Researcher: The target is protein NinG from Pseudomonadota: MIKLFNEAQAAFNTYIRERDAADNCISCGRWHNGQWHAGHFRTVGAAAHLRFNEDNVHKQCAPCNNDLSGNIVNYRPRLLRKIGADRLEAIENSNSTHKWTREELIEIKATYKAKLKELKKQERLAGPARFILGQRWGCYEF

The starting design is a 91-residue minibinder: GLSEEKREKLVRQSVEEWLELKKKEGLVDPAVTADEQLKNGNVRRKAEDVVRLVQNPEPRAAEIALLKKFRDANPNSEPIQELIELLEELQ

The two are predicted to dock like this:
């Protein structure tokens, strides 16, 4: 069971880091040279049912991921702006004693391996488009 | 024909515009500079692509054609259509 959790978590976390590859840290808003984490807003210990929830997990630098008290204070304001109030309140108010089954973990691993493959395909075909749409062209001279 | 110095200036300018939007959205710390952000190789590569497309008509025309193919193959094509229109304004 622990091996299945680790494998499913690795597949999910890899997808999150790729999803957020152009982003800065969700907590401090800065870029850091080094290893990036898939940081949980509500921790696995506090909200195990949100372990694989895409709104609950975002790219985070190592210092912020390791800061027990500062992580939540800085994470929440930026998360609110990223996903909006409705989605944030949904994960904050979500409570469950759900226990992950073996079958669910196998499916989660397969799902996020497939989602990663599709995400990388989309970045090859439309990556420049997504970046350009985040910009205004009015300052460029032609 | 673009000098390396001028190309780097345009790459930096592209990142500055992206950063301004992200700072307004509250997603990036206000103190972040383009030099800091350009250390992210993913961001640098995307900014270099923007400059290439903005500055070069032949790559731009090829990109427009590729984007039209991608748009026609995908059900959620509105962002792609918006990019096509932006690039066509440069033509």
């Amino acid at each position: 069971m622990i091996k299945l959790f680790n494998e499913a978590q690795a597949a999910f976390n890899t997808y999150i880091r790729e999803r957020d590859a152009a982003d800065n840290c969700i907590s401090c808003g800065r870029w850091h040279n080094g290893q990036w984490h898939a940081g949980h807003f509500r921790t696995v210990g506090a909200a195990a049912h949100l372990r694989f929830n895409e709104d609950n997990v975002h790219k985070q630098c190592a210092p912020c991921n390791n800061d027990l008290s500062g992580n939540i204070v800085n994470y929440r304001p930026r998360l609110l702006r990223k996903i909006g109030a409705d989605r944030l309140e949904a994960i904050e108010n979500s409570n469950s004693t759900h226990k992950w089954t073996r079958e669910e973990l196998i499916e989660i691993k397969a799902t996020y391996k497939a989602k990663l493959k599709e995400l990388k395909k989309q970045e090859r075909l439309a990556g420049p488009a997504r970046f350009i749409l985040g910009q205004r062209w009015g300052c460029y001279e032609f | 024909g673009l000098s390396e110095e001028k190309r780097e200036k345009l790459v930096r300018q592209s990142v500055e515009e992206w950063l301004e939007l992200k700072k307004k959205e509250g997603l990036v710390d206000p103190a972040v500079t383009a030099d800091e952000q350009l250390k992210n190789g993913n961001v640098r590569r995307k900014a270099e692509d923007v400059v290439r497309l903005v500055q070069n008509p032949e790559p731009r025309a090829a990109e427009i054609a590729l984007l039209k193919k991608f748009r026609d193959a995908n059900p959620n094509s509105e962002p792609i259509q918006e990019l096509i229109e932006l690039l066509e304004e440069l033509q």

Where do they meet?

Modeller: Binder helices 1, 3 and 5 cover a largely hydrophobic patch around target Phe131 and Ile132. The binder stretch between helices 1 and 3 meets target Arg30, Trp31, Arg78, Arg81 and Lys82. All structures and binding outcomes here are computed, not measured.

Researcher: What does the binder mutation Glu17Val do to binding?

Modeller: Predicted binding becomes stronger, and this becomes the running best. In helix 1, the glutamate only grazes target Arg136, and the valine has no steady partner. The pose shifts, bringing binder Asn42 against target Ala22 and taking binder Trp18 and Lys46 off target Phe131. These contacts do not readily explain the gain.

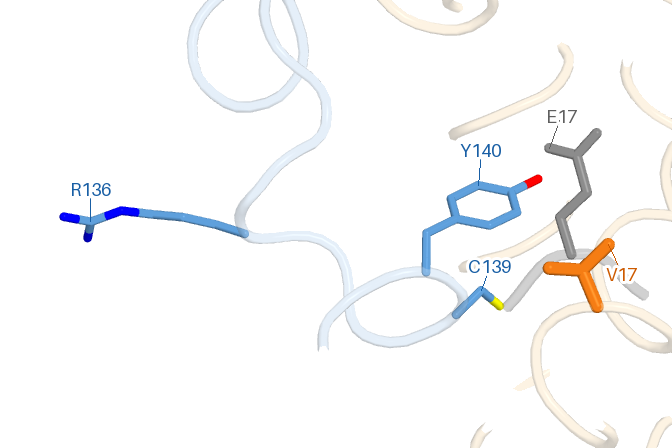
Glu17Val near target Arg136, Cys139 and Tyr140, with the old side chain gray, the new one orange and target residues blue. In every panel, a dashed line is a polar contact in that particular model; the discussion ignores those that don't recur across predictions.

Researcher: Do Val32Leu and Asp49Tyr together impair binding?

Modeller: Yes, predicted binding is severely impaired, so neither is kept. Binder Val32 rests against target Arg30 from a loop, while binder Asp49 in helix 3 has no steady contact. The variant cannot be placed reliably on the target, leaving the cause unclear.

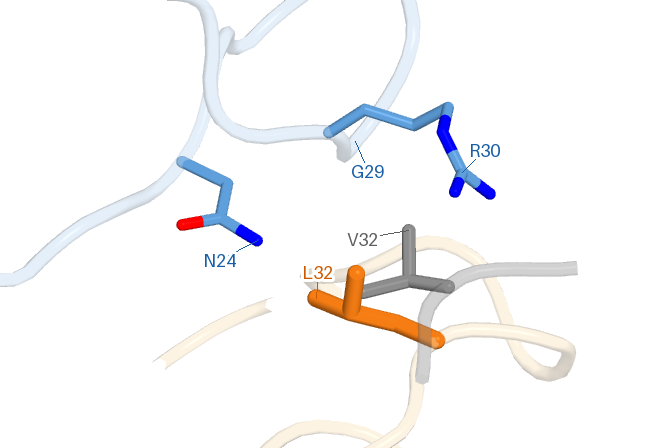
Val32Leu beside target Asn24, Gly29 and Arg30.

Researcher: Would ordering Asp29Tyr give me a better binder?

Modeller: No, an equivalent one is predicted, so Asp29 stays. The pose shifts, and binder positions 29 and 36 both lose their salt bridges to target Arg30. The loop tyrosine still lies against that arginine and keeps the backbone hydrogen bond to target Gly29, suggesting that the charge is dispensable.

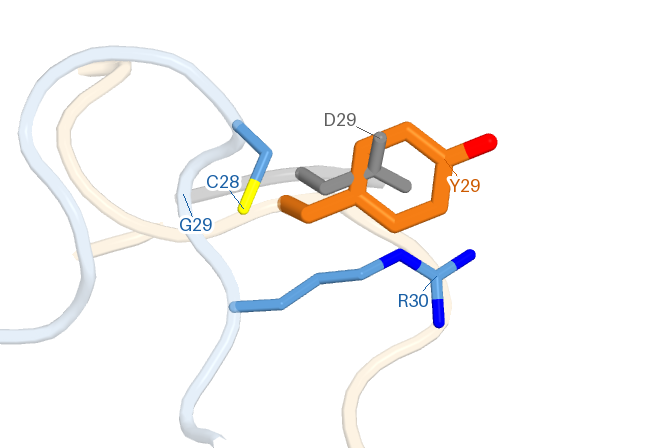
Asp29Tyr with target Cys28, Gly29 and Arg30.

Researcher: What is the consequence of Leu27Gln with Asp49Glu?

Modeller: Predicted binding becomes much weaker, and both are dropped. The binder's loop leucine lies against target Arg81 and Lys82. In a shifted pose, glutamine keeps the lysine contact and hydrogen-bonds to the backbone of target Arg78, while binder Glu49 just brushes target Ala126. Leucine may better suit the hydrocarbon stems of those basic residues, though its effect is not isolated.

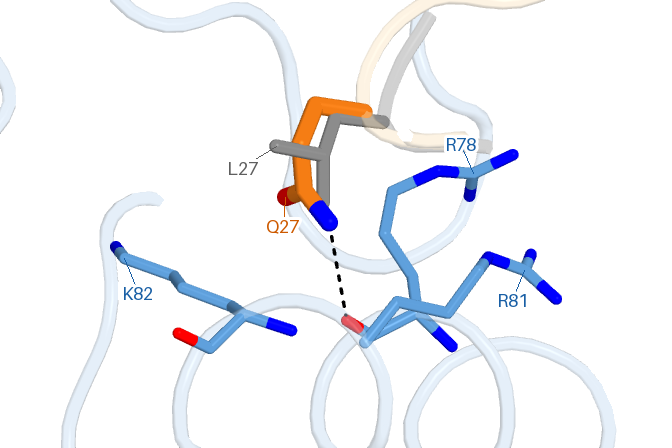
Leu27Gln among target Arg78, Arg81 and Lys82.

Researcher: Does Trp18Tyr with Phe70Trp impair binding?

Modeller: Yes, greatly in the prediction, so the running best stands. Binder position 18, in helix 1, goes from grazing target Ala22 to hydrogen-bonding with its backbone. In helix 4, binder Phe70 touches target Tyr140 and Phe142, whereas tryptophan keeps only the former. The larger ring may fit poorly, but either mutation could be responsible.

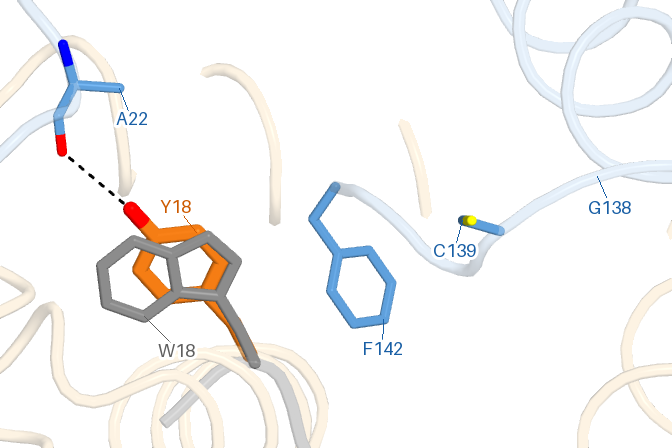
Trp18Tyr with target Ala22, Gly138, Cys139 and Phe142.

Researcher: Would Glu63Asp plus Leu67Lys give me a better binder?

Modeller: No, a worse one is predicted, and neither is kept. These helix 4 positions have no steady target contact before or after, so contacts do not explain the loss. The pose shifts, perhaps because aspartate's low helix propensity or the new charge disturbs the binder itself.

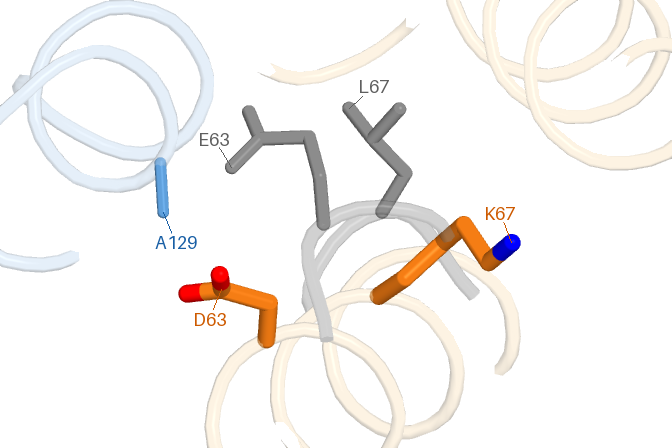
Glu63Asp and Leu67Lys near target Ala129, with the old binder laid onto the new pose.

Researcher: How do Trp18Arg and Asn42Tyr affect binding?

Modeller: Predicted binding becomes stronger, and both enter the running best. Where tryptophan made only glancing contact, binder Arg18 hydrogen-bonds to the backbones of target Ala22 and Phe131 and rests against both and target Ile132. In helix 3, binder Tyr42 keeps asparagine's contacts with target Ala21 and Ala22, adding packing and a hydrogen bond with target Glu123.

As the pose shifts, binder Lys46 moves from target Ala22 to target Glu123 and Phe131, and binder Asp29 loses its salt bridge. Long hydrogen-bond donors plausibly suit this surface, but the credit belongs to the pair.

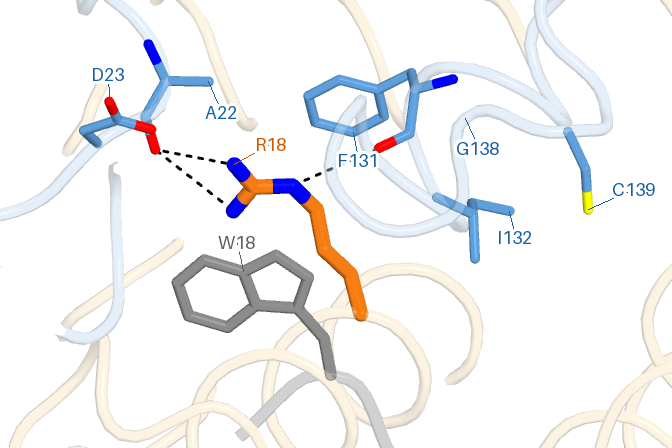
Trp18Arg with target Ala22, Asp23, Phe131 and Ile132.

Researcher: Is binding impaired by Arg18Tyr with Glu36Gln?

Modeller: Yes, predicted binding is impaired, so both are set aside. Tyrosine keeps the hydrogen bond to target Ala22 but loses the one to target Phe131, along with contact with target Ile132. In helix 2, binder Glu36 pairs with target Arg30 and bonds to the backbone of target Trp31, which glutamine merely skims. Binder Asp29 regains its salt bridge, but helices 4 and 5 lose some packing, so several losses may contribute.

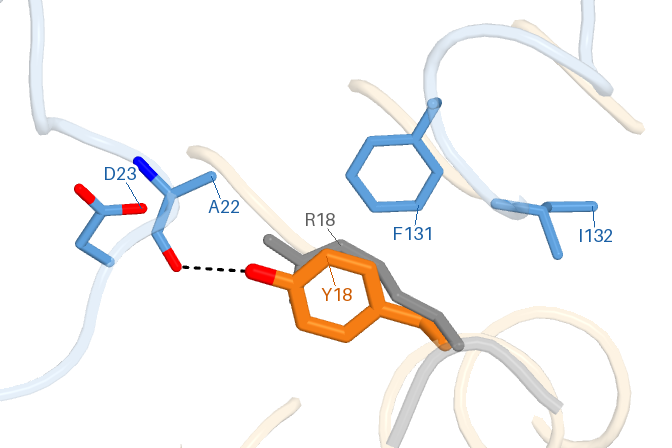
Arg18Tyr beside target Ala22, Asp23, Phe131 and Ile132.

Researcher: Would ordering Asp29Val with Asn40Ile get me a better binder?

Modeller: No, a far worse one is predicted, without a dependable pose, and neither is kept. In the running best, binder Asp29 bonds backbone to backbone with target Gly29, while binder Asn40 bonds to the backbone of target Ala21 and leans on target Trp31. Branched hydrophobic residues may distort these loops. Since position 29 tolerated tyrosine, Asn40Ile is the likelier cause, though unproven.

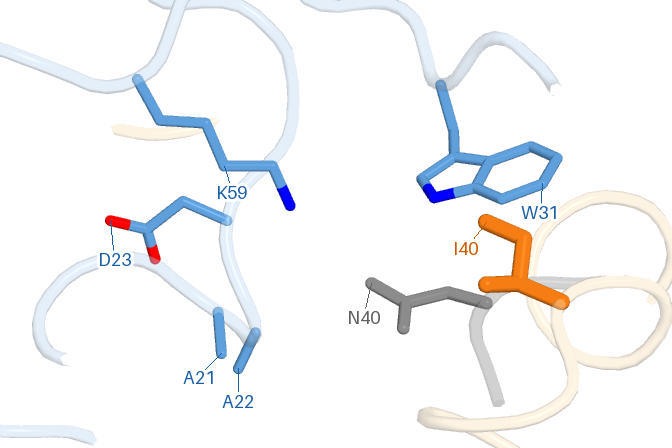
Asn40Ile laid onto the earlier design's pose, near target Ala21, Trp31 and Lys59.

Researcher: What consequence does Gly26Trp have?

Modeller: Essentially none for predicted binding, so Gly26 stays. This binder loop position hydrogen-bonds to target Arg78 through its backbone with either residue, and the large ring finds no additional contact.

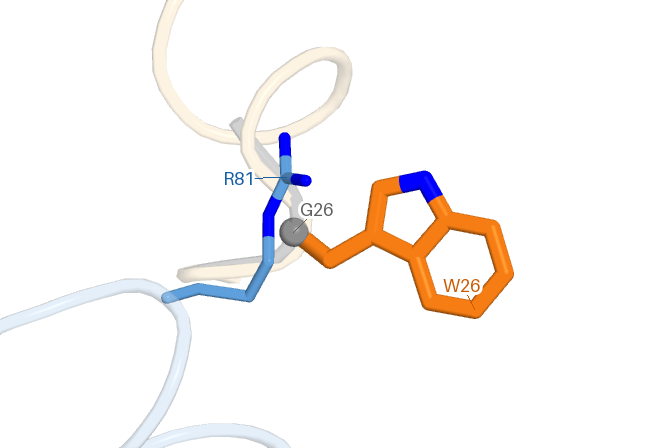
Gly26Trp next to target Arg81.

Researcher: Do Leu27Asp and Val28Thr impair binding?

Modeller: Yes, predicted binding falls sharply, and both are discarded. Aspartate gives up leucine's packing against target Arg81 and Lys82, scarcely reaching the arginine. Next door, threonine skims the same residues as valine, and binder helix 4 also loses contacts. Opposite charge seems a poor substitute for hydrophobic packing at binder position 27.

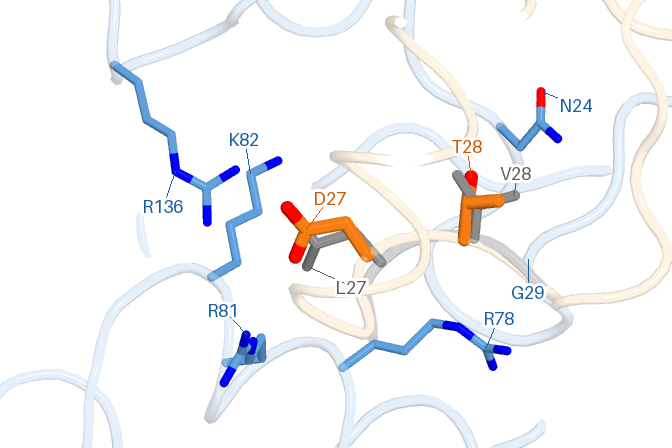
Leu27Asp and Val28Thr with target Asn24, Gly29, Arg78, Arg81 and Lys82.

Researcher: Would Phe70Ala give me a better binder than I have now?

Modeller: Yes, a better one is predicted, and it becomes the running best. Alanine keeps the contact with target Leu133 and gives up target Tyr140. Binder Ser14 gains contact with target Ile132, although binder Glu63 and Leu67 lose some packing. A bulky ring here may hinder seating, which would also fit the round containing Phe70Trp.

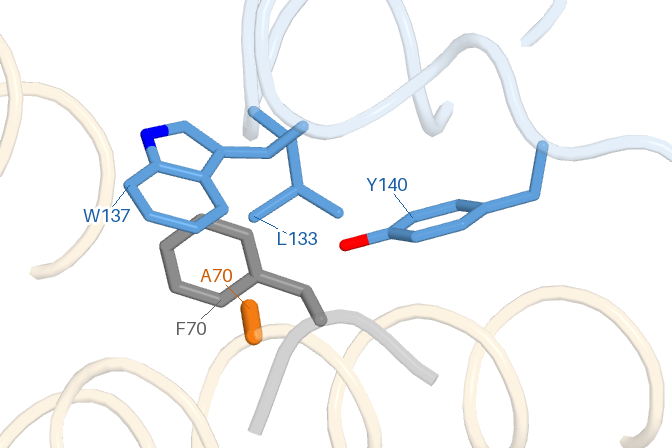
Phe70Ala near target Leu133, Trp137 and Tyr140, with the old binder laid onto the new pose.

Researcher: What does Ala73Glu do to binding?

Modeller: Predicted binding is about unchanged, so the running best stands. This helix 4 glutamate keeps alanine's contact with target Trp137 and adds a salt bridge to target Arg136, while binder Leu66 leaves target Ala129. The bridge may only repay the cost of stripping water from the charges.

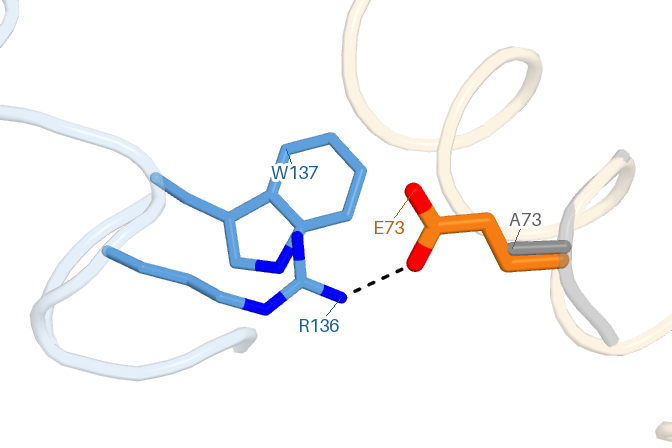
Ala73Glu beside target Arg136 and Trp137.

Researcher: Does combining Glu63Leu with Ala73Glu impair binding?

Modeller: No, it improves predicted binding, and both are carried forward. Binder Glu63 touches target Ala129 and bonds to its backbone, whereas leucine spreads across target Pro128, Ala129 and Ile132. Binder Glu73 again pairs with target Arg136, and binder Lys69 and Ala70 gain contact with target Trp137. Since Ala73Glu alone was neutral, leucine's match to this nonpolar patch probably drives the gain, though the two may cooperate.

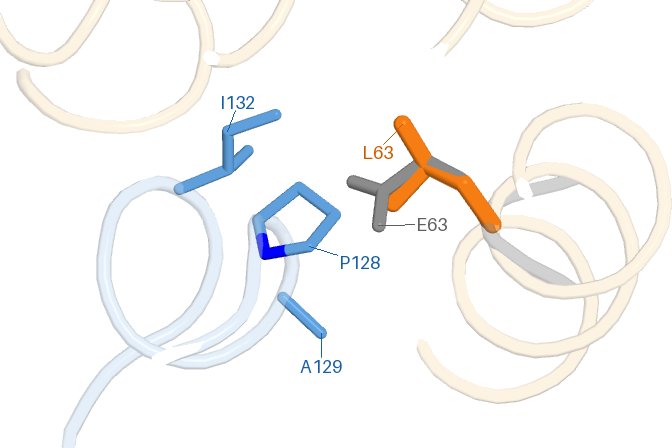
Glu63Leu with target Pro128, Ala129 and Ile132.

Researcher: Would ordering Gly26Trp with Leu27Glu give me a better binder?

Modeller: No, a much worse one is predicted, so neither is kept. Tryptophan lies against target Arg81 but loses glycine's backbone bonds to target Arg78 and Arg81. Glutamate loses leucine's packing and only brushes target Arg78. Gly26Trp alone was tolerated earlier, which points again to the loss of binder Leu27.

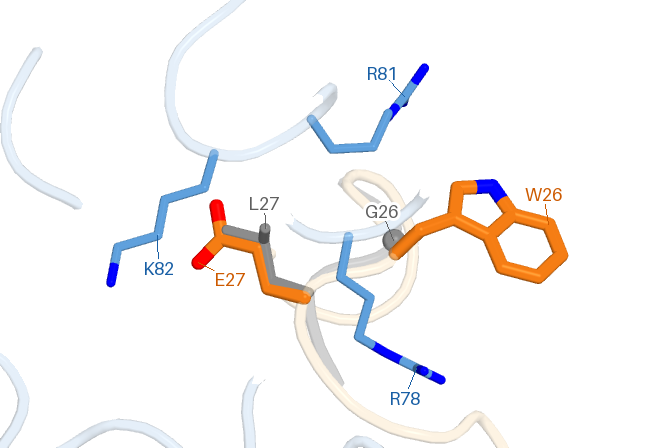
Gly26Trp and Leu27Glu among target Arg78, Arg81 and Lys82.

Researcher: What is the effect of Glu73Asp?

Modeller: Predicted binding is much the same, and Glu73 stays. The shorter acid keeps the salt bridge to target Arg136 but no longer rests on target Trp137, suggesting that this particular contact adds little.

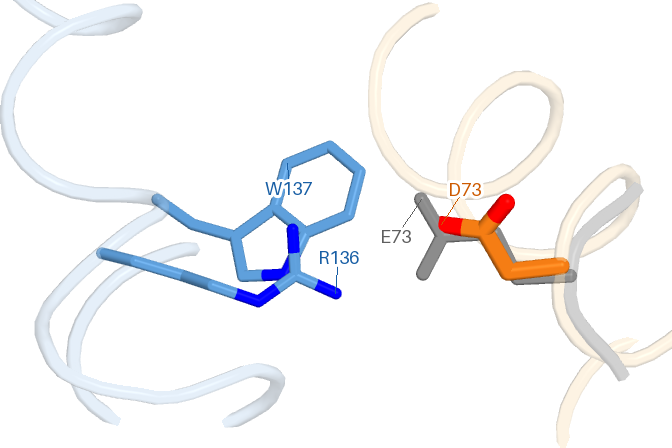
Glu73Asp near target Arg136 and Trp137.

Researcher: Does Glu36Asp impair binding?

Modeller: No, predicted binding is left intact, though the mutation is not adopted. Aspartate loses the salt bridge to target Arg30 and the bond to the backbone of target Trp31. Binder Asp29 pairs with that arginine instead, which may compensate.

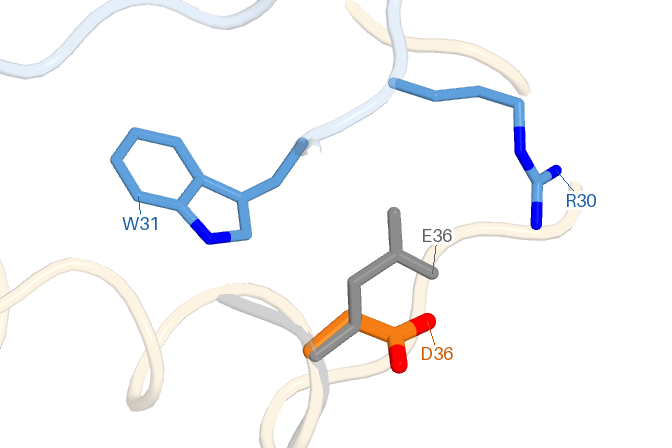
Glu36Asp beside target Arg30 and Trp31.

Researcher: Would Val43Ala make a better binder?

Modeller: No, a far worse one is predicted, so Val43 stays. From helix 3, valine touches both target Ala22 and Phe131, while alanine hardly reaches the latter. Binder Glu36 also loses its hydrogen bond, and binder Ala70 leaves target Leu133. Removing two methyl groups probably opens a cavity where two parts of the site meet.

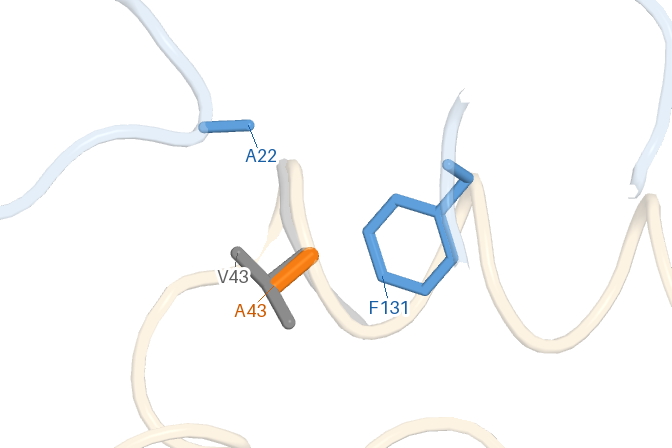
Val43Ala with target Ala22 and Phe131.

Researcher: What consequence do Val32Thr and Ala70Glu have?

Modeller: Predicted binding is effectively unchanged, and neither is kept. Threonine loosens valine's contact with target Arg30. Glutamate still touches target Leu133, forms a salt bridge with target Arg136 and hydrogen-bonds to target Trp137. Binder helix 3 gains packing while helices 4 and 5 lose some, so the changes may cancel.

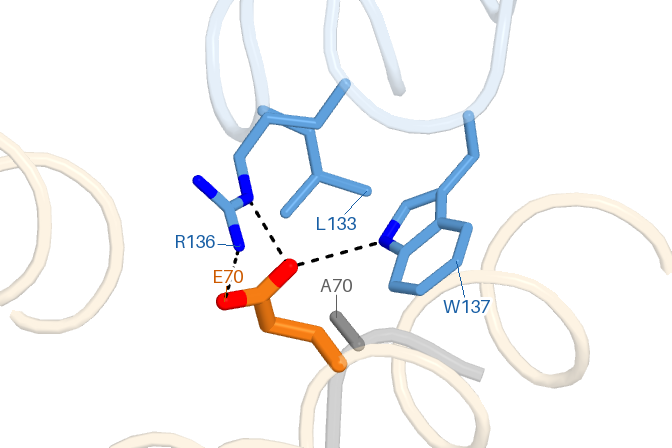
Ala70Glu among target Leu133, Arg136 and Trp137.

Researcher: Which design is best overall?

Modeller: The one carrying Glu17Val, Trp18Arg, Asn42Tyr, Glu63Leu, Phe70Ala and Ala73Glu. Its interface is confidently modelled, and it is predicted to bind far better than the start. Its sequence is: GLSEEKREKLVRQSVEVRLELKKKEGLVDPAVTADEQLKNGYVRRKAEDVVRLVQNPEPRAALIALLKKARDENPNSEPIQELIELLEELQ

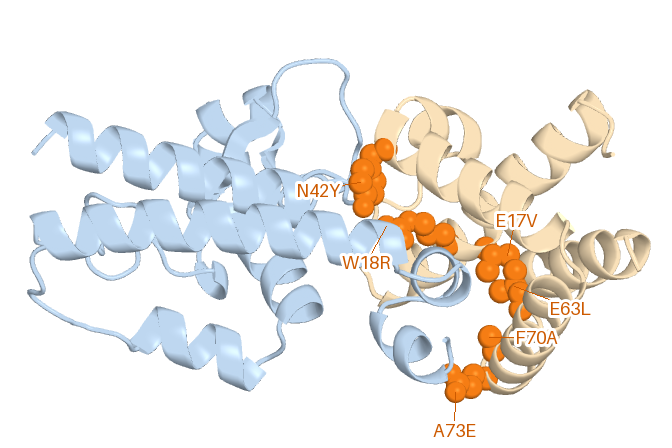
The final complex, with the target pale blue, the binder pale orange and side chains that differ from the start as orange spheres.

Researcher: What does this target want from a binder?

Modeller: The predictions favor well-fitted aliphatic side chains: binder Val43 against target Ala22 and Phe131, binder Leu63 on the patch around target Ala129, and binder Leu27 along target Arg81 and Lys82. They also prefer valine to glutamate at binder position 17. For hydrogen bonding, they favor binder Arg18 and Tyr42 together, reaching the target's backbone and its Glu123, with binder Asn40 probably worth preserving.

On the binder, they argue against shrinking Val43, placing an aromatic ring at 70 and, judging from paired mutations, making 27 polar or acidic. Individual salt bridges to target Arg30 or Arg136 can come and go with little predicted effect, so the predictions favor securing the packing before adding charge.